Tuning a nanobody against an actinomycete MPN protein

The target is a Mov34/MPN/PAD-1 family protein from Actinomycetes, or possibly one domain of it.

Target sequence: MTAPRRPQLSLTQQAHNALRAYARASRRCEYGGVLVGYRTQNGLHIEDALLVPDHTAARTHYLRRGRDATTVLAEYLDLQSDPVIGYVGEWHTHPAPAPPSAIDHAAMRLMSSKNKRPVALVVAALELNHRDIQLYAMLSTPGSLPRRLLGRYNDVLIDVASL

The binder is a 123-residue nanobody, which starts as: QVQLQESGGGLVQAGGSLRLSCAASERLSNIRVVGWFRQAPGREREFLAQILWRSGIPYYAESVKDRTTISRDNAKNTVYLEMNNLNADDTGIYFCAASRFYAGLDPENFQYWGQGTQVTVSS

The two are predicted to dock like this:
Amino acid sequence: MTAPRRPQLSLTQQAHNALRAYARASRRCEYGGVLVGYRTQNGLHIEDALLVPDHTAARTHYLRRGRDATTVLAEYLDLQSDPVIGYVGEWHTHPAPAPPSAIDHAAMRLMSSKNKRPVALVVAALELNHRDIQLYAMLSTPGSLPRRLLGRYNDVLIDVASL
Amino acid sequence: QVQLQESGGGLVQAGGSLRLSCAASERLSNIRVVGWFRQAPGREREFLAQILWRSGIPYYAESVKDRTTISRDNAKNTVYLEMNNLNADDTGIYFCAASRFYAGLDPENFQYWGQGTQVTVSS
């Protein structure tokens, strides 16, 4: 069996359910927050998607360094006994099917460079039936030193997993 | 099992305020999020506000953000909802709900529900 060339992203059923609920709630505004999980050799595993409470529809897409994002993450990790679980990226919603924007790509490259590690963006877009979601994901890796402010993006296969 | 009981509903004049309480029957140690919803006749339950139980960080629906406050008292296992400047569209049954997960906003993310308390706004 040949290993895939593209990095893979998997989610627990809890993370998928949470993202769906956030997208269903986002008909009038975007929601967003942080992803927690761990890095694998070929990608990322997402354990949960945490809502950043002071996020608004007009906010930027990347909130890890904000006061509320830091507090939410710290609270989650304090209750978590598994030390491998940590920050792995960010998510936000779209009220209709739309993939990540050019602005999302640029922000991901900057975020990956600042973190010195791969980060994911998951966009949960509400489908036209207003119940189901379409997930779009990308993974950004830090570039070489001459391009340290730009990350490397790969298409990501999404696999929803039960844990 | 956690049981939730709302109180503080009733008749309120338009332009007035309400303050609801949601008391839990036992410690909320396994609860991560507590929220408030309301349901007008013939409508789906509408998210109003939620609070992270441990840290107290609130989040509000945009439609009520300017006139709503959620708070909690850990010692009393109680969450409060205060809403000002009421109008007829605020009439409905107000529900307290709790989630075992760091997830919210949608009713599907909440596993425990109170019976609800009626709020009626009159002119």
């Amino acid at each position: 069996m040949t290993a895939p060339r593209r990095p893979q992203l998997s989610l627990t059923q809890q993370a998928h359910n949470a993202l769906r609920a956030y997208a269903r709630a986002s008909r009038r505004c975007e929601y967003g927050g942080v992803l927690v999980g761990y890095r694998t050799q070929n990608g990322l595993h997402i354990e949960d998607a945490l809502l950043v409470p002071d996020h608004t529809a007009a906010r930027t897409h990347y909130l890890r360094r904000g006061r509320d994002a830091t507090t939410v993450l710290a609270e989650y990790l304090d209750l978590q006994s598994d030390p491998v679980i940590g920050y792995v990226g960010e998510w936000h919603t779209h009220p209709a099917p739309a993939p990540p924007s050019a602005i999302d790509h640029a922000a991901m490259r900057l975020m990956s460079s600042k973190n010195k590690r791969p980060v994911a963006l998951v966009v949960a877009a509400l489908e036209l039936n207003h119940r189901d979601i379409q997930l779009y994901a990308m993974l950004s890796t830090p570039g070489s030193l001459p391009r340290r402010l730009l990350g490397r993006y790969n298409d990501v296969l999404i696999d929803v997993a039960s844990l | 099992q956690v049981q939730l009981q709302e109180s503080g509903g009733g008749l309120v004049q338009a332009g007035g305020s309400l303050r609801l309480s949601c008391a839990a029957s036992e410690r909320l140690s396994n609860i991560r999020v507590v929220g408030w919803f309301r349901q007008a006749p013939g409508r789906e339950r509408e998210f109003l506000a939620q609070i992270l139980w441990r840290s107290g960080i609130p989040y509000y629906a945009e439609s009520v953000k300017d006139r709503t406050t959620i708070s909690r008292d850990n010692a009393k296992n109680t969450v409060y909802l205060e809403m000002n400047n009421l109008n007829a569209d605020d009439t409905g049954i107000y529900f307290c709900a709790a989630s075992r997960f760091y997830a919210g906003l949608d009713p599907e993310n909440f596993q425990y529900w109170g019976q609800g308390t009626q709020v009626t706004v009159s002119s």

Numbering is sequential along each chain, with no antibody scheme. The target's site spans two helical stretches, Q14 to A25 and T71 to L79, along with strand residues Y31 and D48 to L51, and loop residue P53. Every structure and outcome here is a computed prediction, and none is a laboratory measurement. Substitutions are always in the binder, and the starting design is our first lead.

We begin in CDR3 with F101→Y and D106→Y. F101 rests against target Q14, while D106 touches target A21 and forms a salt bridge with R24. Predicted affinity is much lower. The variant has no reliable placement on the target, so losing the charge pair is only a plausible explanation.

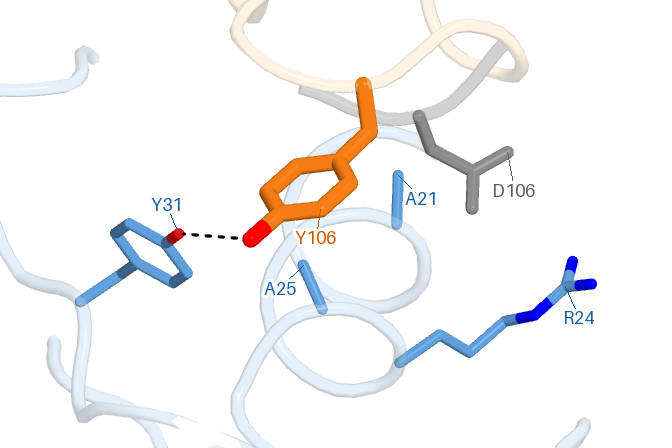
D106→Y near target A21, R24, A25 and Y31, with the old side chain gray, the new one orange and target residues blue. Here and below, any dashes link polar atoms that lie close in one sampled model; the text goes by what most predictions agree on, which may be fewer bonds.

Next come R32→G in CDR1 and G104→D in CDR3. R32 leans on target L79, and G104 grazes target A21 and Y22. Computed binding drops sharply, again without a trustworthy arrangement. Aspartate may not fit where glycine sat, or the arginine may be missed.

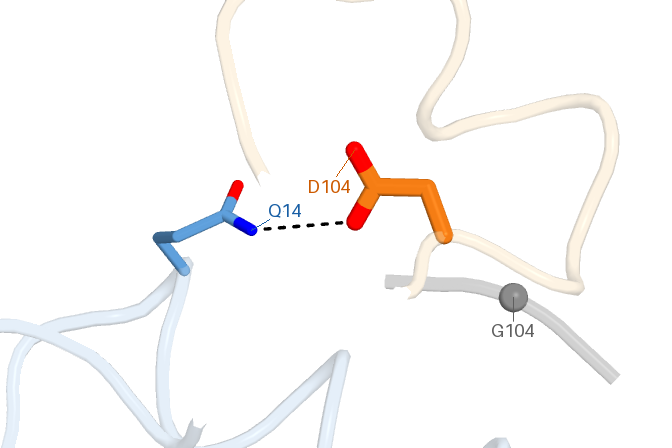
G104→D, shown with target Q14.

Now consider P58→T with Y102→M. P58, in CDR2, only brushes target P53. Y102 lies against target L50, E75, Y76 and L79, with hydrogen bonds to Y22 and E75. This variant is predicted to bind better and becomes the current lead. T58 remains peripheral, while M102 keeps L50, E75 and Y76. Binder L52 gains contact with target E75, and binder A103 with target A18, so tighter packing nearby may offset the lost hydrogen bonds.

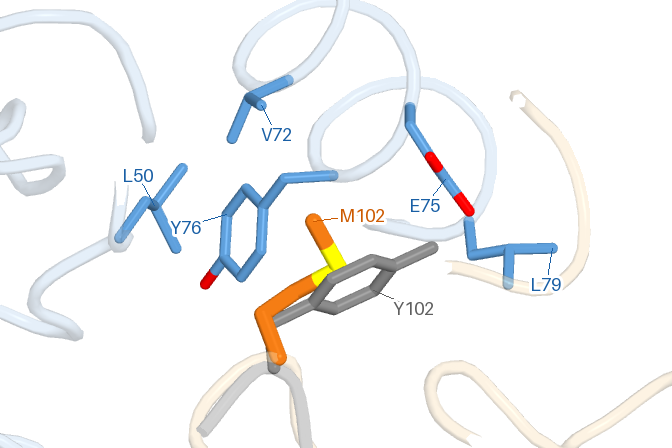
Y102→M among target L50, V72, E75, Y76 and L79.

From there we try R54→G and M102→Y. R54, in CDR2, touches target E75 and L79 and pairs with D78, and M102 has the contacts just described. Predicted affinity is lower. Tyrosine regains target L79, but G54 keeps only a backbone hydrogen bond to E75, and binder L52 loses its E75 contact. Thinner packing along that helix may be the cost.

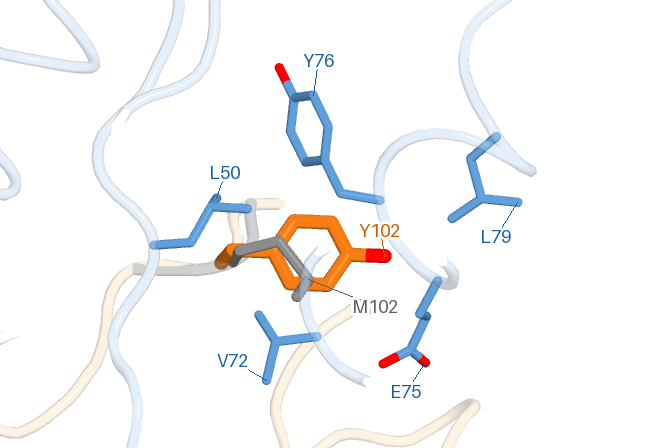
M102→Y beside target L50, V72, E75, Y76 and L79.

Another variant combines Q50→A, R54→L, S55→R and M102→L. Binder Q50 skims target L51, and S55 hydrogen-bonds to target E75. R54 and M102 sit against the same helix. Computed binding goes down steeply. No dependable complex emerges, which leaves us unable to single out a cause.

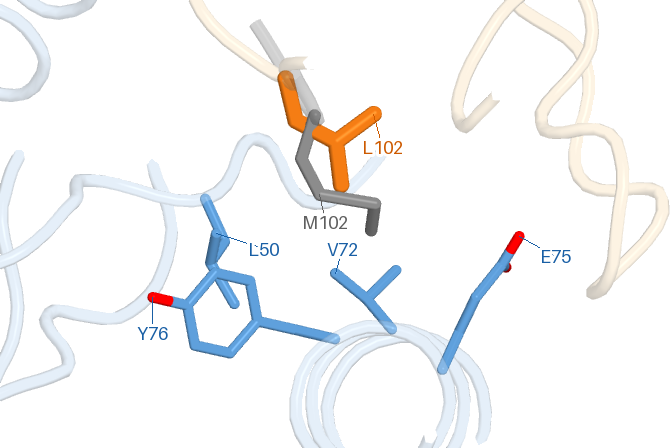
M102→L with target L50, V72, E75 and Y76, the variant superimposed on the earlier design's pose.

Take R32→G with Y59→R. In the current lead, R32 touches target Y76 and L79 and hydrogen-bonds to the Y76 backbone. Y59 covers target L51 and P53 and hydrogen-bonds to the L51 backbone. The pair is predicted to bind far worse. G32 hardly reaches the target, R59 keeps only L51, and M102 trades target L50 for V72 and L79. A charge probably suits the nonpolar L51–P53 patch poorly, though both large losses involving R32→G make that substitution suspect too.

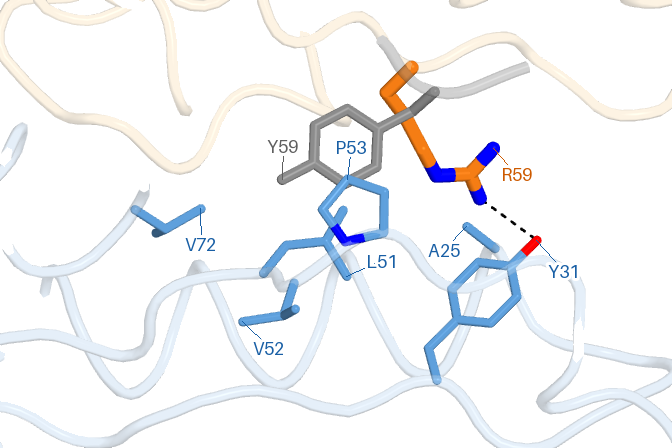
Y59→R near target Y31, L51, V52 and P53.

We turn to I57→V and M102→Y. I57 sits on target P53 and T71, and M102 on target L50, E75 and Y76. Computed binding goes down. Valine adds target V72, and tyrosine adds L79 and a hydrogen bond to E75, while binder R54 loses its backbone bond to E75. These contacts don't readily explain the decline.

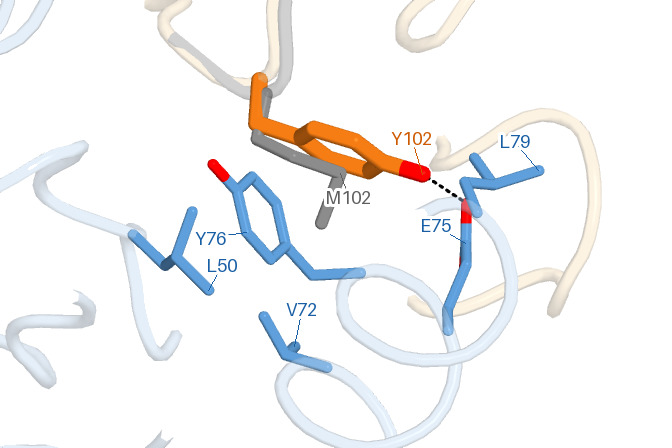
M102→Y with target L50, V72, E75, Y76 and L79 around it.

Then come Y59→F and N109→T. Y59 still has its ring on target L51 and P53 and its bond to the L51 backbone, while N109 lightly touches target N17 and A21. Predicted affinity is higher, and both substitutions enter the current lead. F59 gives up the hydrogen bond but adds target Y31. T109 stays marginal, and binder A103 loses contact with target Y22. The patch may prefer a wholly nonpolar partner, although T109 could contribute.

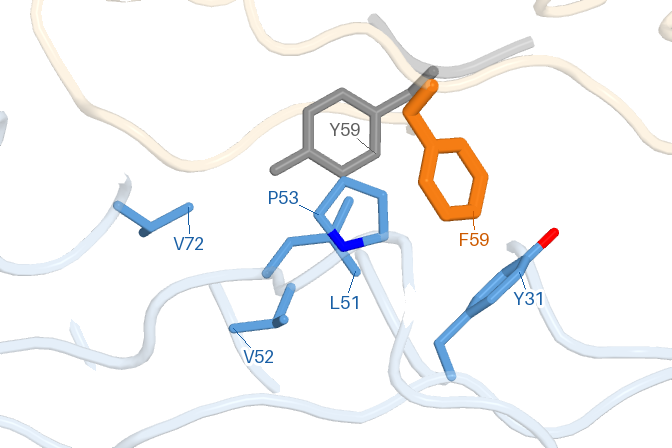
Y59→F against target Y31, L51, V52, P53 and V72.

The following variant carries F59→Y, F101→K, M102→Y and A103→G. F59 lies on target Y31, L51 and P53. In CDR3, F101 meets target Q14, M102 meets L50, E75 and Y76, and A103 meets A18. It is predicted to bind worse. K101 keeps Q14 and both tyrosines form hydrogen bonds, but Y59 leaves Y31 and G103 leaves A18. The added polar contacts may not repay the lost packing.

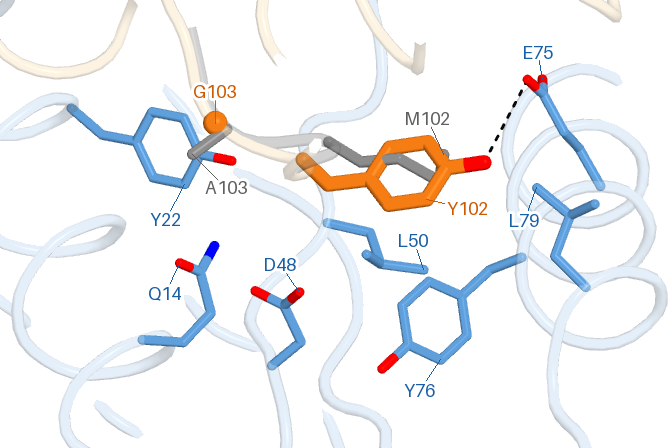
M102→Y and A103→G, with target Q14, Y22, L50, E75 and Y76 among the residues drawn.

Further along CDR3 are L105→A and D106→P. L105 nestles among target Y22, A25, Y31 and L51, and D106 touches target A21 and pairs with R24. Predicted affinity is far lower. The nanobody shifts, with A105 retaining only Y31 and P106 lying on A21, Y22 and A25 without a salt bridge. Some contacts form elsewhere, but binder I57, F59 and A103 each lose one. Removing a hydrophobic anchor and a charge pair together probably unseats the loop.

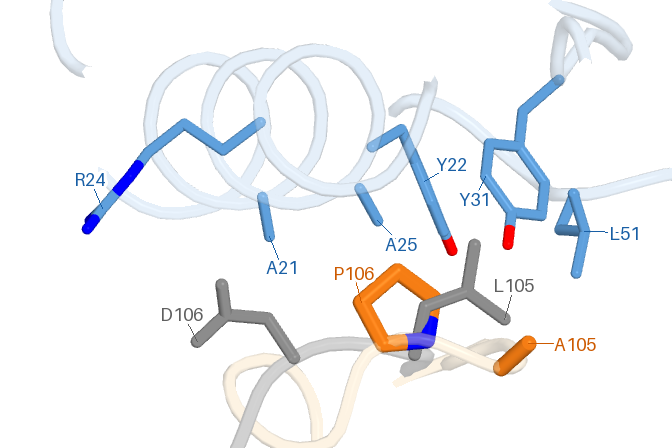
L105→A and D106→P beside target A21, Y22, R24, A25, Y31 and L51.

Back in CDR2, we make S55→G and F59→Y. S55 hydrogen-bonds to target E75 both through the backbone and through its side chain, and F59 covers target Y31, L51 and P53. Computed binding falls. Glycine keeps only the backbone bond, while tyrosine exchanges Y31 for target V52 and bonds to the L51 backbone. The missing serine hydroxyl is a plausible cost, though the tyrosine may share responsibility.

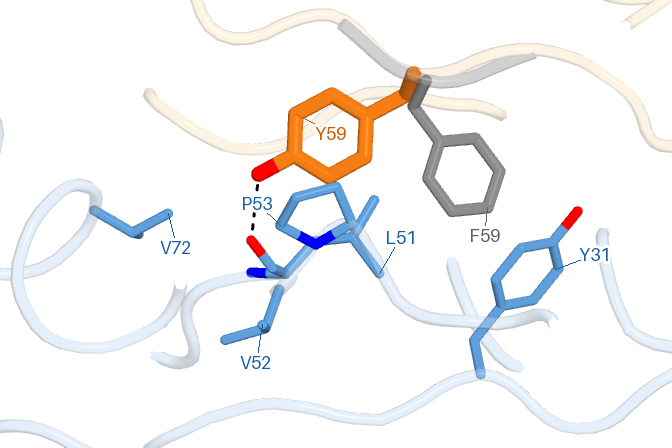
F59→Y near target Y31, L51, V52, P53 and V72.

What about R54→N with F59→W? R54 holds target E75, L79 and D78, and F59 occupies its usual patch. Predicted affinity is essentially unchanged, and the current lead stays. N54 touches only E75, W59 exchanges target Y31 for V52, and binder A103 moves from target A18 to Y22. The D78 salt bridge seems dispensable here, unless tryptophan compensates.

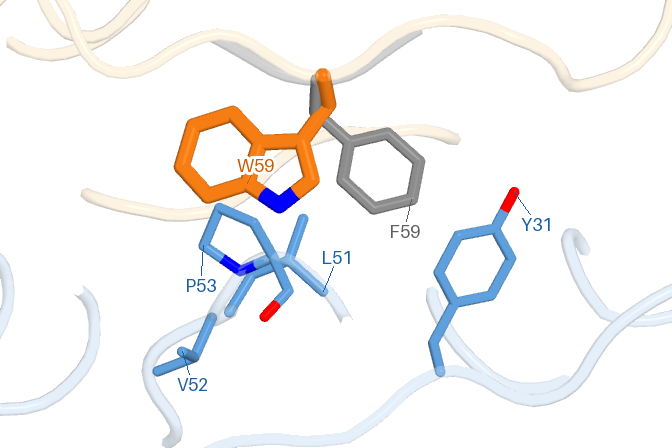
F59→W over target Y31, L51, V52 and P53.

Now we combine I57→V, F59→V, M102→Y and D106→E. I57 touches target P53, D68 and T71, and F59 touches Y31, L51 and P53. M102 lies on target L50, E75 and Y76, while D106 meets A21 and R24. Computed binding goes up, and this becomes the current lead. V57 swaps D68 for V72, V59 keeps L51 and P53, and Y102 recovers L79 and its bonds to Y22 and E75. The longer E106 preserves the salt bridge while adding packing on R24 and A25. Since I57→V with M102→Y lowered predicted affinity earlier, V59 or E106 may make the difference, though neither is tested alone.

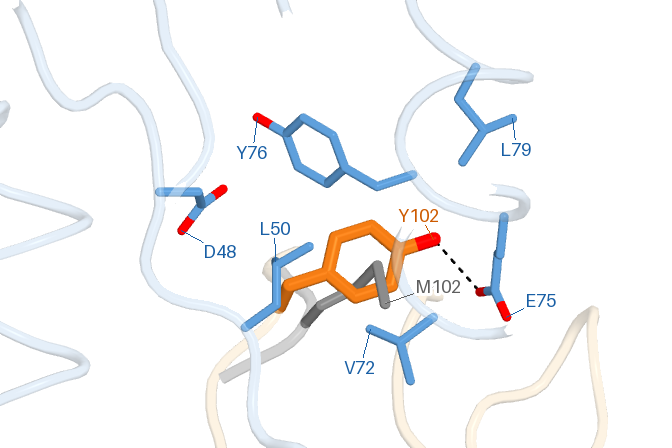
M102→Y amid target D48, L50, V72, E75, Y76 and L79.

On this background we try L52→F and E106→Q. Binder L52 fits against target V72 and E75, and E106 has the contacts we just saw. The variant is predicted to bind much worse. F52 trades E75 for target L51, and neutral Q106 loses both A25 and the salt bridge. The missing charge is a likely cause, though the bulkier ring may also matter.

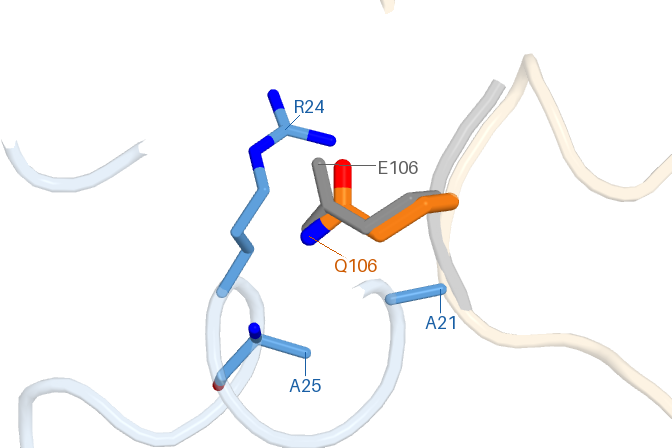
E106→Q next to target A21, R24 and A25.

Consider S55→G with Y102→S. S55 touches and hydrogen-bonds to target E75, while Y102 spans target L50, E75, Y76 and L79 and bonds to Y22 and E75. Predicted affinity is much lower. Both replacements make only glancing contact, and their hydrogen bonds vanish. Serine is probably too small to fill the space that tyrosine or methionine occupies.

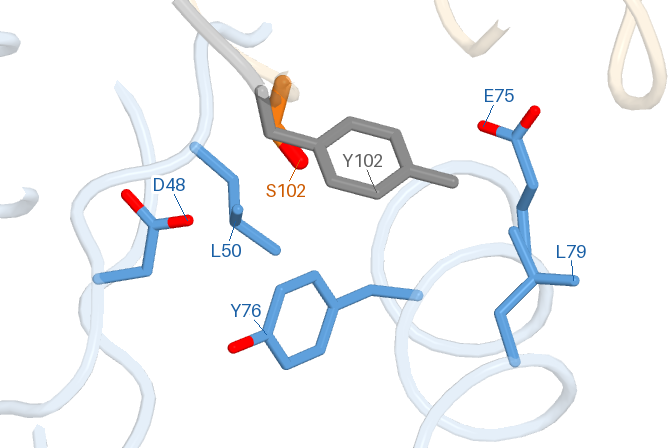
Y102→S with target D48, L50, E75, Y76 and L79.

The best design overall is therefore the current lead, carrying I57→V, P58→T, Y59→V, D106→E and N109→T, with the original Y102 restored. It is predicted to bind far better than the start, and its modelled interface is a confident one.

Final sequence: QVQLQESGGGLVQAGGSLRLSCAASERLSNIRVVGWFRQAPGREREFLAQILWRSGVTVYAESVKDRTTISRDNAKNTVYLEMNNLNADDTGIYFCAASRFYAGLEPETFQYWGQGTQVTVSS

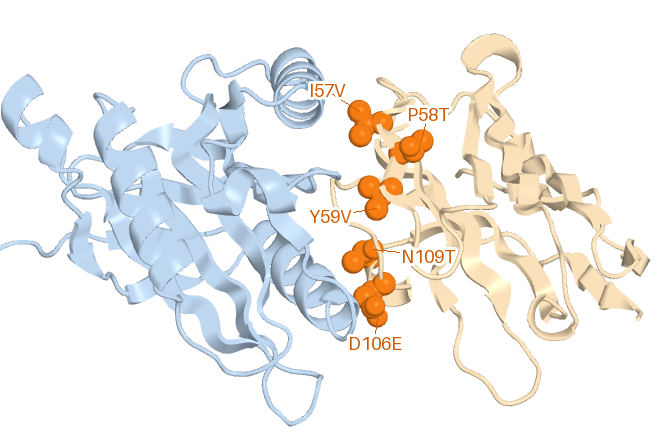
The final complex, with the target pale blue, the binder pale orange and side chains that differ from the start as orange spheres.

So what does this target want? Substitutions always came in groups, so preferences at single positions remain inferences. The predictions favor a large side chain at binder position 102, tyrosine or methionine, against target L50, E75 and Y76, and leucine at 105 among target Y22, A25, Y31 and L51. They favor an acid at 106 facing target R24, which binder E108 also engages. In CDR2 they favor serine at 55 for target E75, leucine at 52 near V72, and nonpolar residues at 57 and 59 around P53, where valine suffices. R32 appears worth keeping against target L79, while position 54 looks more tolerant. The predictions argue against removing the charge at 106, putting arginine at 59, or shrinking the side chains at 32, 55, 102 and 105.